Sequence changes in a minibinder against a Deinococcus protein

The target is a peptidase C-terminal archaeal/bacterial domain-containing protein from Deinococcus.

Target sequence: MFGVVSWGIANVCTKATAFARVGEYQPWITSVTGVQAQSGGTTGPVPAKTTTYTGSVGSAASSYKPGTGGFSYAGGTLKASLSGPSGTDFDLFLQKLSSTGTWTDVASSETSTSTESINYAAGSGTYRWEVYAYSGSGSYTLTETK

Starting binder: QSYSGDYTRSYTFPFRDKNDPNRYLILRVYIDKNGNVVGESYYYSDKPDPEYYAEKIKKLSEEEKEEFLKLGEKYSKEYGQEILFEV

Predicted complex (target, then binder):
Amino acid sequence: MFGVVSWGIANVCTKATAFARVGEYQPWITSVTGVQAQSGGTTGPVPAKTTTYTGSVGSAASSYKPGTGGFSYAGGTLKASLSGPSGTDFDLFLQKLSSTGTWTDVASSETSTSTESINYAAGSGTYRWEVYAYSGSGSYTLTETK
Amino acid sequence: QSYSGDYTRSYTFPFRDKNDPNRYLILRVYIDKNGNVVGESYYYSDKPDPEYYAEKIKKLSEEEKEEFLKLGEKYSKEYGQEILFEV
Repeated sequence: MFGVVSWGIANVCTKATAFARVGEYQPWITSVTGVQAQSGGTTGPVPAKTTTYTGSVGSAASSYKPGTGGFSYAGGTLKASLSGPSGTDFDLFLQKLSSTGTWTDVASSETSTSTESINYAAGSGTYRWEVYAYSGSGSYTLTETK
Repeated sequence: QSYSGDYTRSYTFPFRDKNDPNRYLILRVYIDKNGNVVGESYYYSDKPDPEYYAEKIKKLSEEEKEEFLKLGEKYSKEYGQEILFEV
């Protein structure tokens, strides 16, 4: 038996430099439902909107945007970029509210720094961003495009 | 509070999917101040970056590292996913 941790390193032929979060992209699902639903009484074009959140998070704690209750989304492309202080490791999670009322992760960006990005093809539902301080603490900026 | 209430830390385990060698089960486990698991969340990914996870392990204290490894072994068995862990 190996005494080596090899969760996807030694036993996977992914040694090629390709790594990307886009592997969870589901274009047929997105294109079938469309990015823009007709909800909202479309008086004119509804362009993608960028929202910048600022917040802070304590060590081994979480911060949620726009809040713990999240936001409703009709479906489309959810994007976010996280920026935090050098020397910290804040991770970014996108969570979706399940039918039983629990929040489940549907995408994450967990580099070894506080610079994270998510680009997720989302169905309709209720979502929220979680900024988790894996290491360190401090202020962050989260820029959302949806 | 959050997903399951009073947690103080979480760990992420990228398990190999035993049914698809090009896919990973990305499991996040939430732990309270007493060391009890108070939440679990997972999804499938085909392209996790194992170097990022390896670097994060280096930041854990010895107690946290031991906790991570014990939970990883437990969940590998519980979910029936084949994965090898370093000691």

All structures and binding outcomes are computed predictions, without experimental support.

(1) With D49Q, the binder is predicted to bind less avidly than the starting design, which remains the running best. Binder D49 lies in a loop with no steady target contact, and the mutant cannot be placed confidently. The change removes a negative charge, but the contacts do not explain the loss.

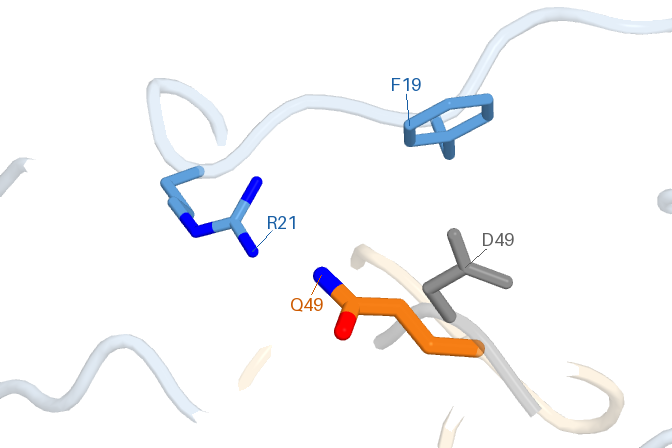
D49Q on the earlier pose, with the old side chain gray, the new one orange and target F19 and R21 blue. Dashes in these pictures mark polar contacts in a single prediction; the text goes by what most predictions agree on, which may be fewer bonds.

(2) Once K56N is introduced, the binder is predicted to bind far more loosely, and the change is dropped. Binder K56, in helix 1, forms salt bridges with target D89 and D91, packs against E110 and Y134, and hydrogen-bonds to the T111 backbone. Its own backbone bonds to target Y134. The mutant has no reliable pose, probably because short, neutral asparagine cannot reach or pair with this acidic patch.

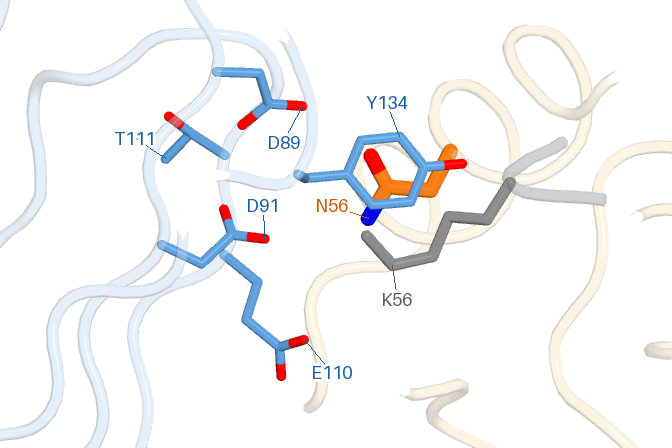
K56N with target D89, D91, E110, T111 and Y134.

(3) In the predictions, F68Y appears to boost binding, and this mutant becomes the running best. Neither ring contacts the target steadily from this helix 2 position. The pose shifts, and binder Y3 loses its hydrogen bond to the target W103 backbone. No direct contact accounts for the benefit of the added hydroxyl.

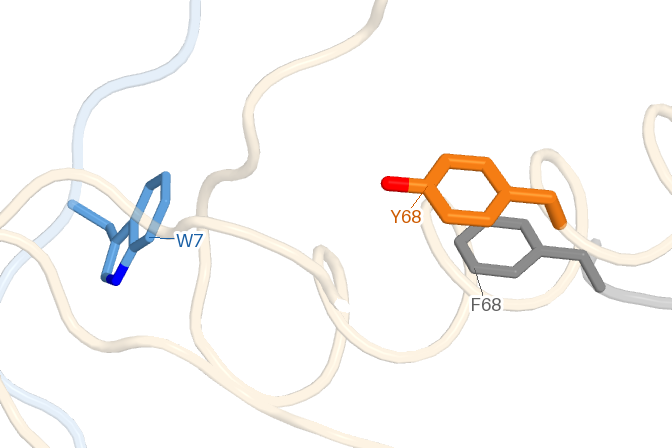
F68Y with target W7.

(4) With R28A+I57H, the binder is expected to bind far less avidly, so neither change is kept. Binder R28, on strand 2, lies against target F93 and forms salt bridges with D105 and E130, while binder I57, in helix 1, only grazes target Y134. No dependable complex emerges for the mutant. Losing arginine's reach and charge is a plausible cause, although the histidine may contribute.

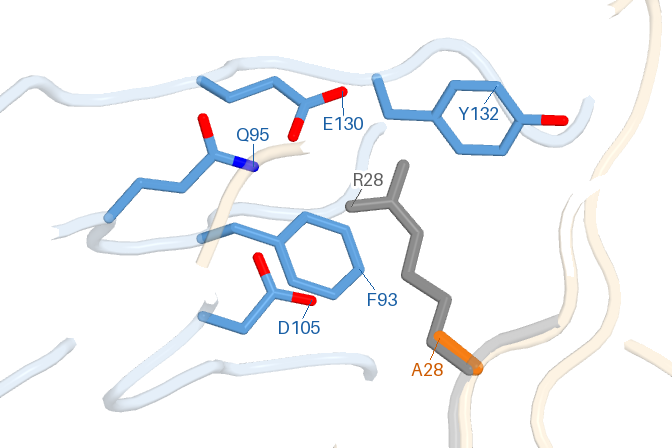
R28A on the earlier pose, with target F93, Q95, D105, E130 and Y132.

(5) Once I26M is made, predicted binding is far tighter, and the change joins F68Y in the running best. On strand 2, both isoleucine and methionine merely brush target E110. The pose shifts, however: binder S41 gains a hydrogen bond to target D105, and binder Y43 gains one to target E110 while losing one to the S108 backbone. Flexible, unbranched methionine may let the neighboring strand settle better against these acidic residues.

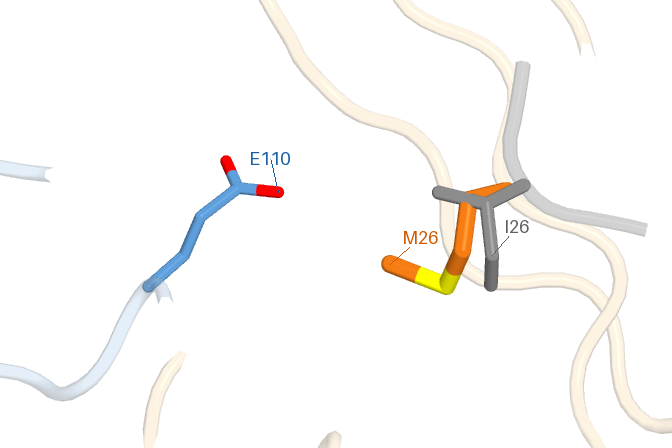
I26M with target E110.

(6) As modelled, K18L appears neutral and is not retained. The binder's loop lysine has no lasting contact, and leucine only skims target I9. Binder K59 gains packing against target S135 in the shifted pose, without evident benefit.

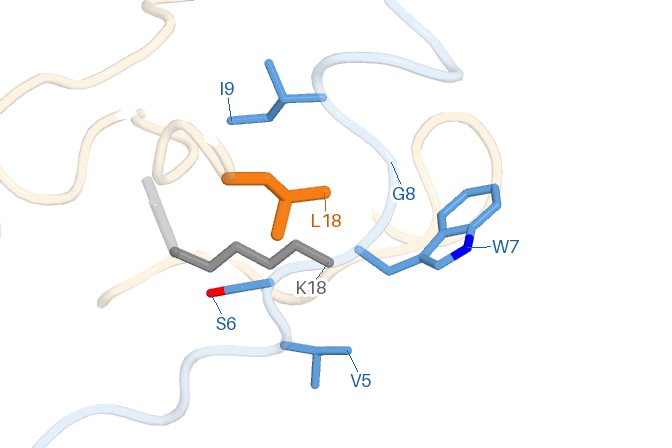
K18L with target V5, S6, W7, G8 and I9.

(7) With R23Y, the binder is predicted to bind much as before, and the running best stands. The pose moves, but neither residue engages the target from this loop, which may explain why an aromatic ring can replace the charge.

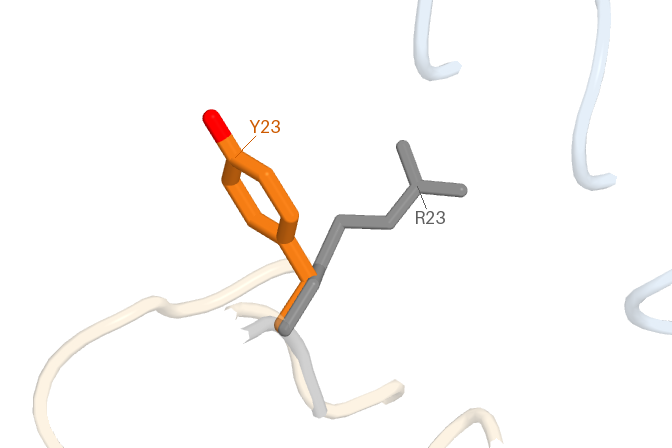
R23Y, with the old binder laid onto the new pose and no target residue near enough to draw.

(8) Once Y43Q is introduced, the binder is expected to hold the target far more loosely, so tyrosine stays. Binder Y43, on strand 3, lies along target D105, V106, A107 and S108 and hydrogen-bonds to S108 and E110. The mutant's placement is uncertain. Glutamine can also form hydrogen bonds, but presumably cannot replace the ring's broad packing surface or match its reach.

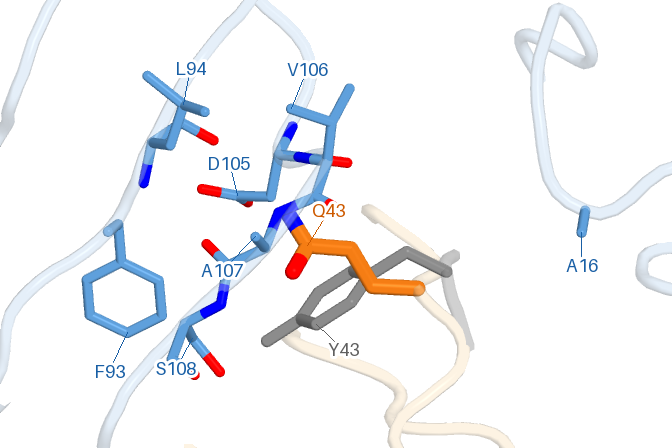
Y43Q on the earlier pose, with target residues including D105, V106, A107 and S108.

(9) In the calculations, V38H appears to compromise binding severely and is discarded. Binder V38, on strand 3, has no persistent target contact, yet the mutant yields no trustworthy pose. Valine suits β-strands, so the larger, more polar histidine may disturb the binder's own fold.

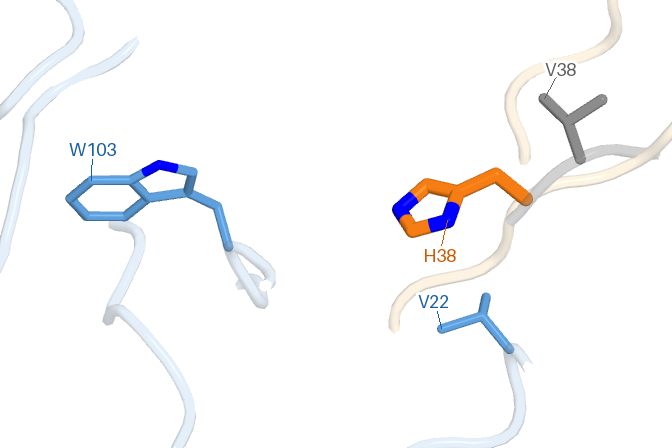
V38H on the earlier pose, with target V22 and W103.

(10) With Y3L+K56R, the binder is predicted to bind less avidly, and the pair is rejected. Binder Y3, in a loop, grazes target W103, and leucine grazes W103 and R128. Binder R56 keeps the salt bridges to target D89 and D91 and the contacts with S112 and Y134. It adds a salt bridge to target E110 but loses the bond to the T111 backbone as the pose shifts. The bulkier arginine may fit less well, although its effect cannot be separated from that of Y3L.

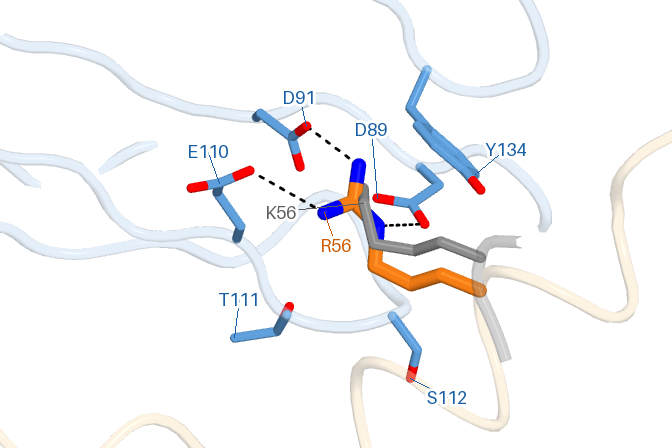
K56R with target D89, D91, E110, T111, S112 and Y134.

(11) Once D17Y is made, modelled binding is far looser, and the running best is unchanged. Neither residue contacts the target steadily from this loop. In the altered pose, binder Y7 trades a hydrogen bond to target Y64 for one to S62 and packs against Y132, while binder Y52 gains packing on target E110. Binder Y43 and K56 lose their hydrogen bonds to target E110 and the T111 backbone, respectively. These indirect losses may outweigh the gains.

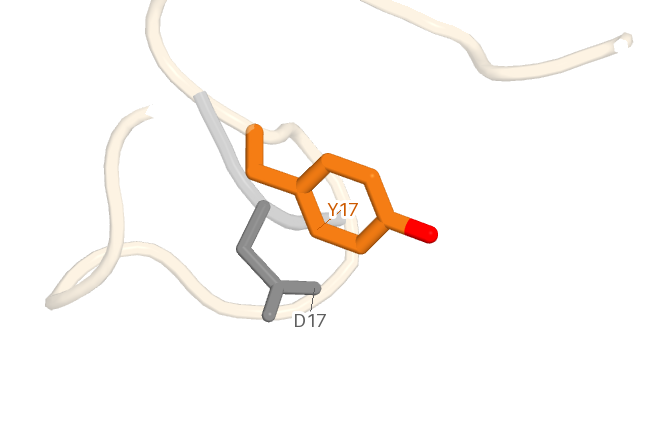
D17Y, with the old binder laid onto the new pose and no target residue within drawing range.

(12) As computed, Y79L+Q81L appears to strengthen binding, and both changes enter the running best. Binder Y79, in helix 2, rests against target V12, and binder Q81, in a loop, brushes target I9. Neither leucine keeps a steady contact, but the pose shifts and binder E55 gains packing on target S112. Releasing peripheral contacts may help the main interface settle, though neither change can be credited alone.

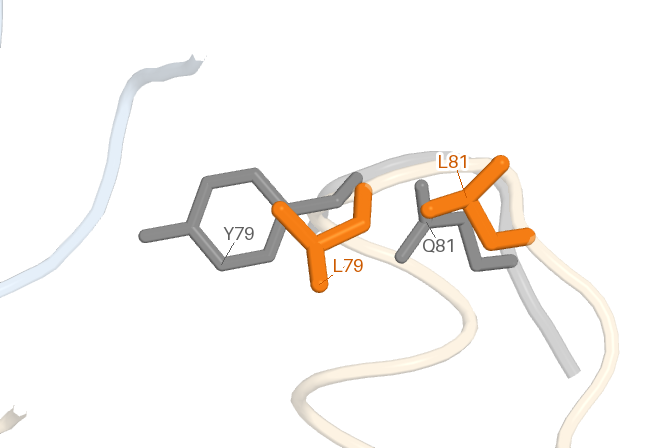
Y79L+Q81L, with the old binder laid onto the new pose and no target residue close enough to show.

(13) With Y42L, the binder is expected to bind about as before, and the change is not kept. On strand 3, tyrosine lightly touches target G23 and D105, whereas leucine packs against target F19. The pose moves and binder S41 loses its bond to the target D105 backbone, so gain and loss may cancel.

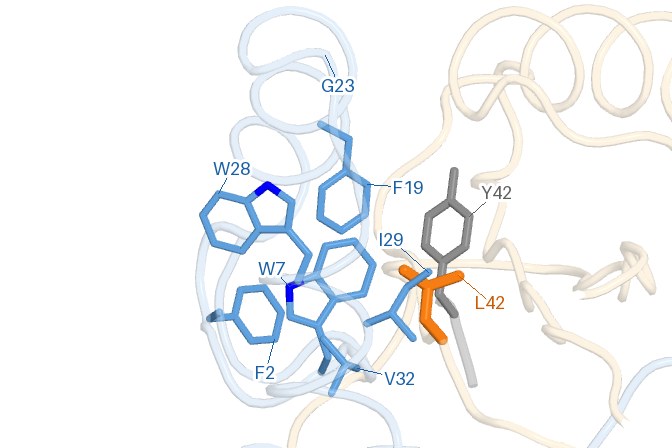
Y42L with target residues including F19 and G23.

(14) Once Y53F is introduced, predicted binding is essentially unchanged, and the running best keeps tyrosine. Binder Y53, in helix 1, packs against and hydrogen-bonds to target E110. Phenylalanine retains only the packing in a shifted pose, suggesting that the hydroxyl is dispensable.

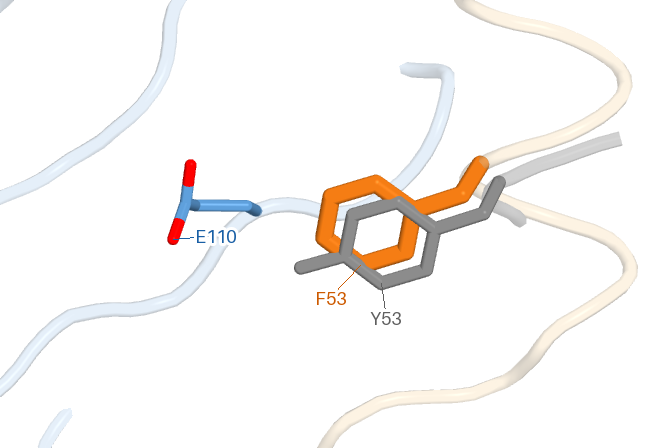
Y53F with target E110.

(15) In the predictions, E40R appears neutral and is set aside. Binder E40, on strand 3, rests against target R21, whereas arginine finds no steady partner as the pose shifts. Tolerance of this charge reversal suggests that the contact contributes little.

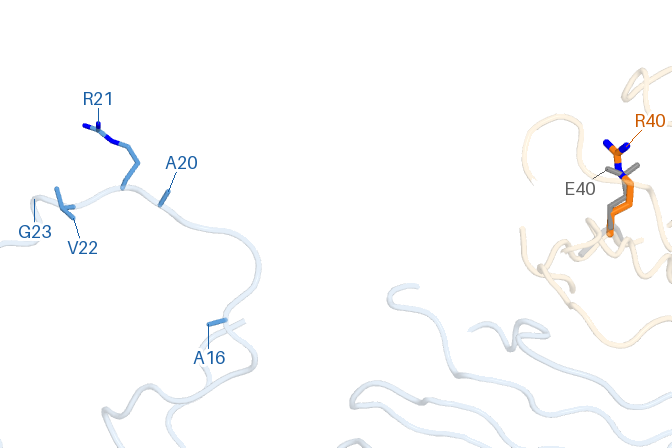
E40R with target A16, A20, R21, V22 and G23.

(16) With Q1L, the binder is predicted to bind about as well as the running best, which stands. The binder's N-terminal glutamine only skims target W103, and leucine makes no lasting contact in the shifted pose. This terminus probably matters little to the interface.

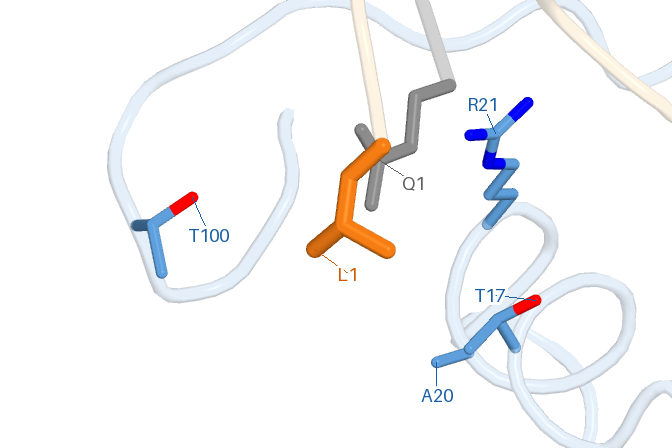
Q1L, with the old binder laid onto the new pose and target T17, A20, R21 and T100.

The best design overall carries I26M+F68Y+Y79L+Q81L. It has a confidently modelled interface and is predicted to bind far better than the starting design.

Final binder: QSYSGDYTRSYTFPFRDKNDPNRYLMLRVYIDKNGNVVGESYYYSDKPDPEYYAEKIKKLSEEEKEEYLKLGEKYSKELGLEILFEV

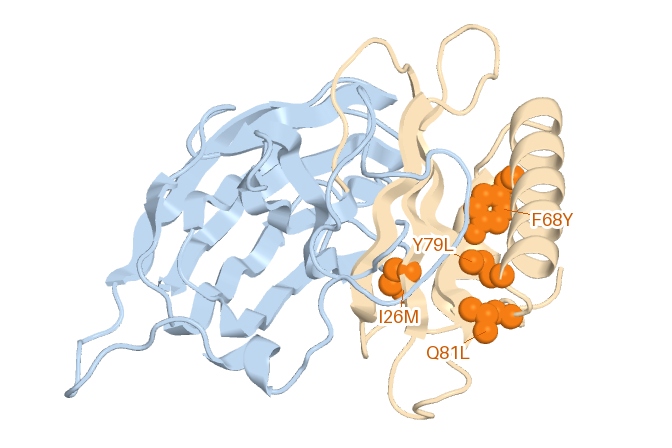
The final complex, with the target pale blue, the binder pale orange and side chains that differ from the start as orange spheres.

The predictions favor a binder that meets the target's acidic strands with long cationic side chains and aromatic packing. They favor lysine at binder position 56, facing target D89, D91 and Y134, and tyrosine at 43, lying along target D105 to S108 and bonding to E110. Arginine at binder position 28 suits target F93, D105 and E130, although it is tested only in a double mutant. Binder T12, Y30 and S41 add hydrogen bonds, K59 adds a salt bridge, and either tyrosine or phenylalanine serves at 53.

Around this core, the predictions favor binder methionine at 26, tyrosine at 68 and the leucine pair at 79 and 81, all of which seem to act indirectly. They disfavor shortening and neutralizing binder K56, removing the Y43 ring, and the pairs R28A+I57H and Y3L+K56R. A position without target contacts is not necessarily free to vary, since D17Y, V38H and D49Q all weaken predicted binding.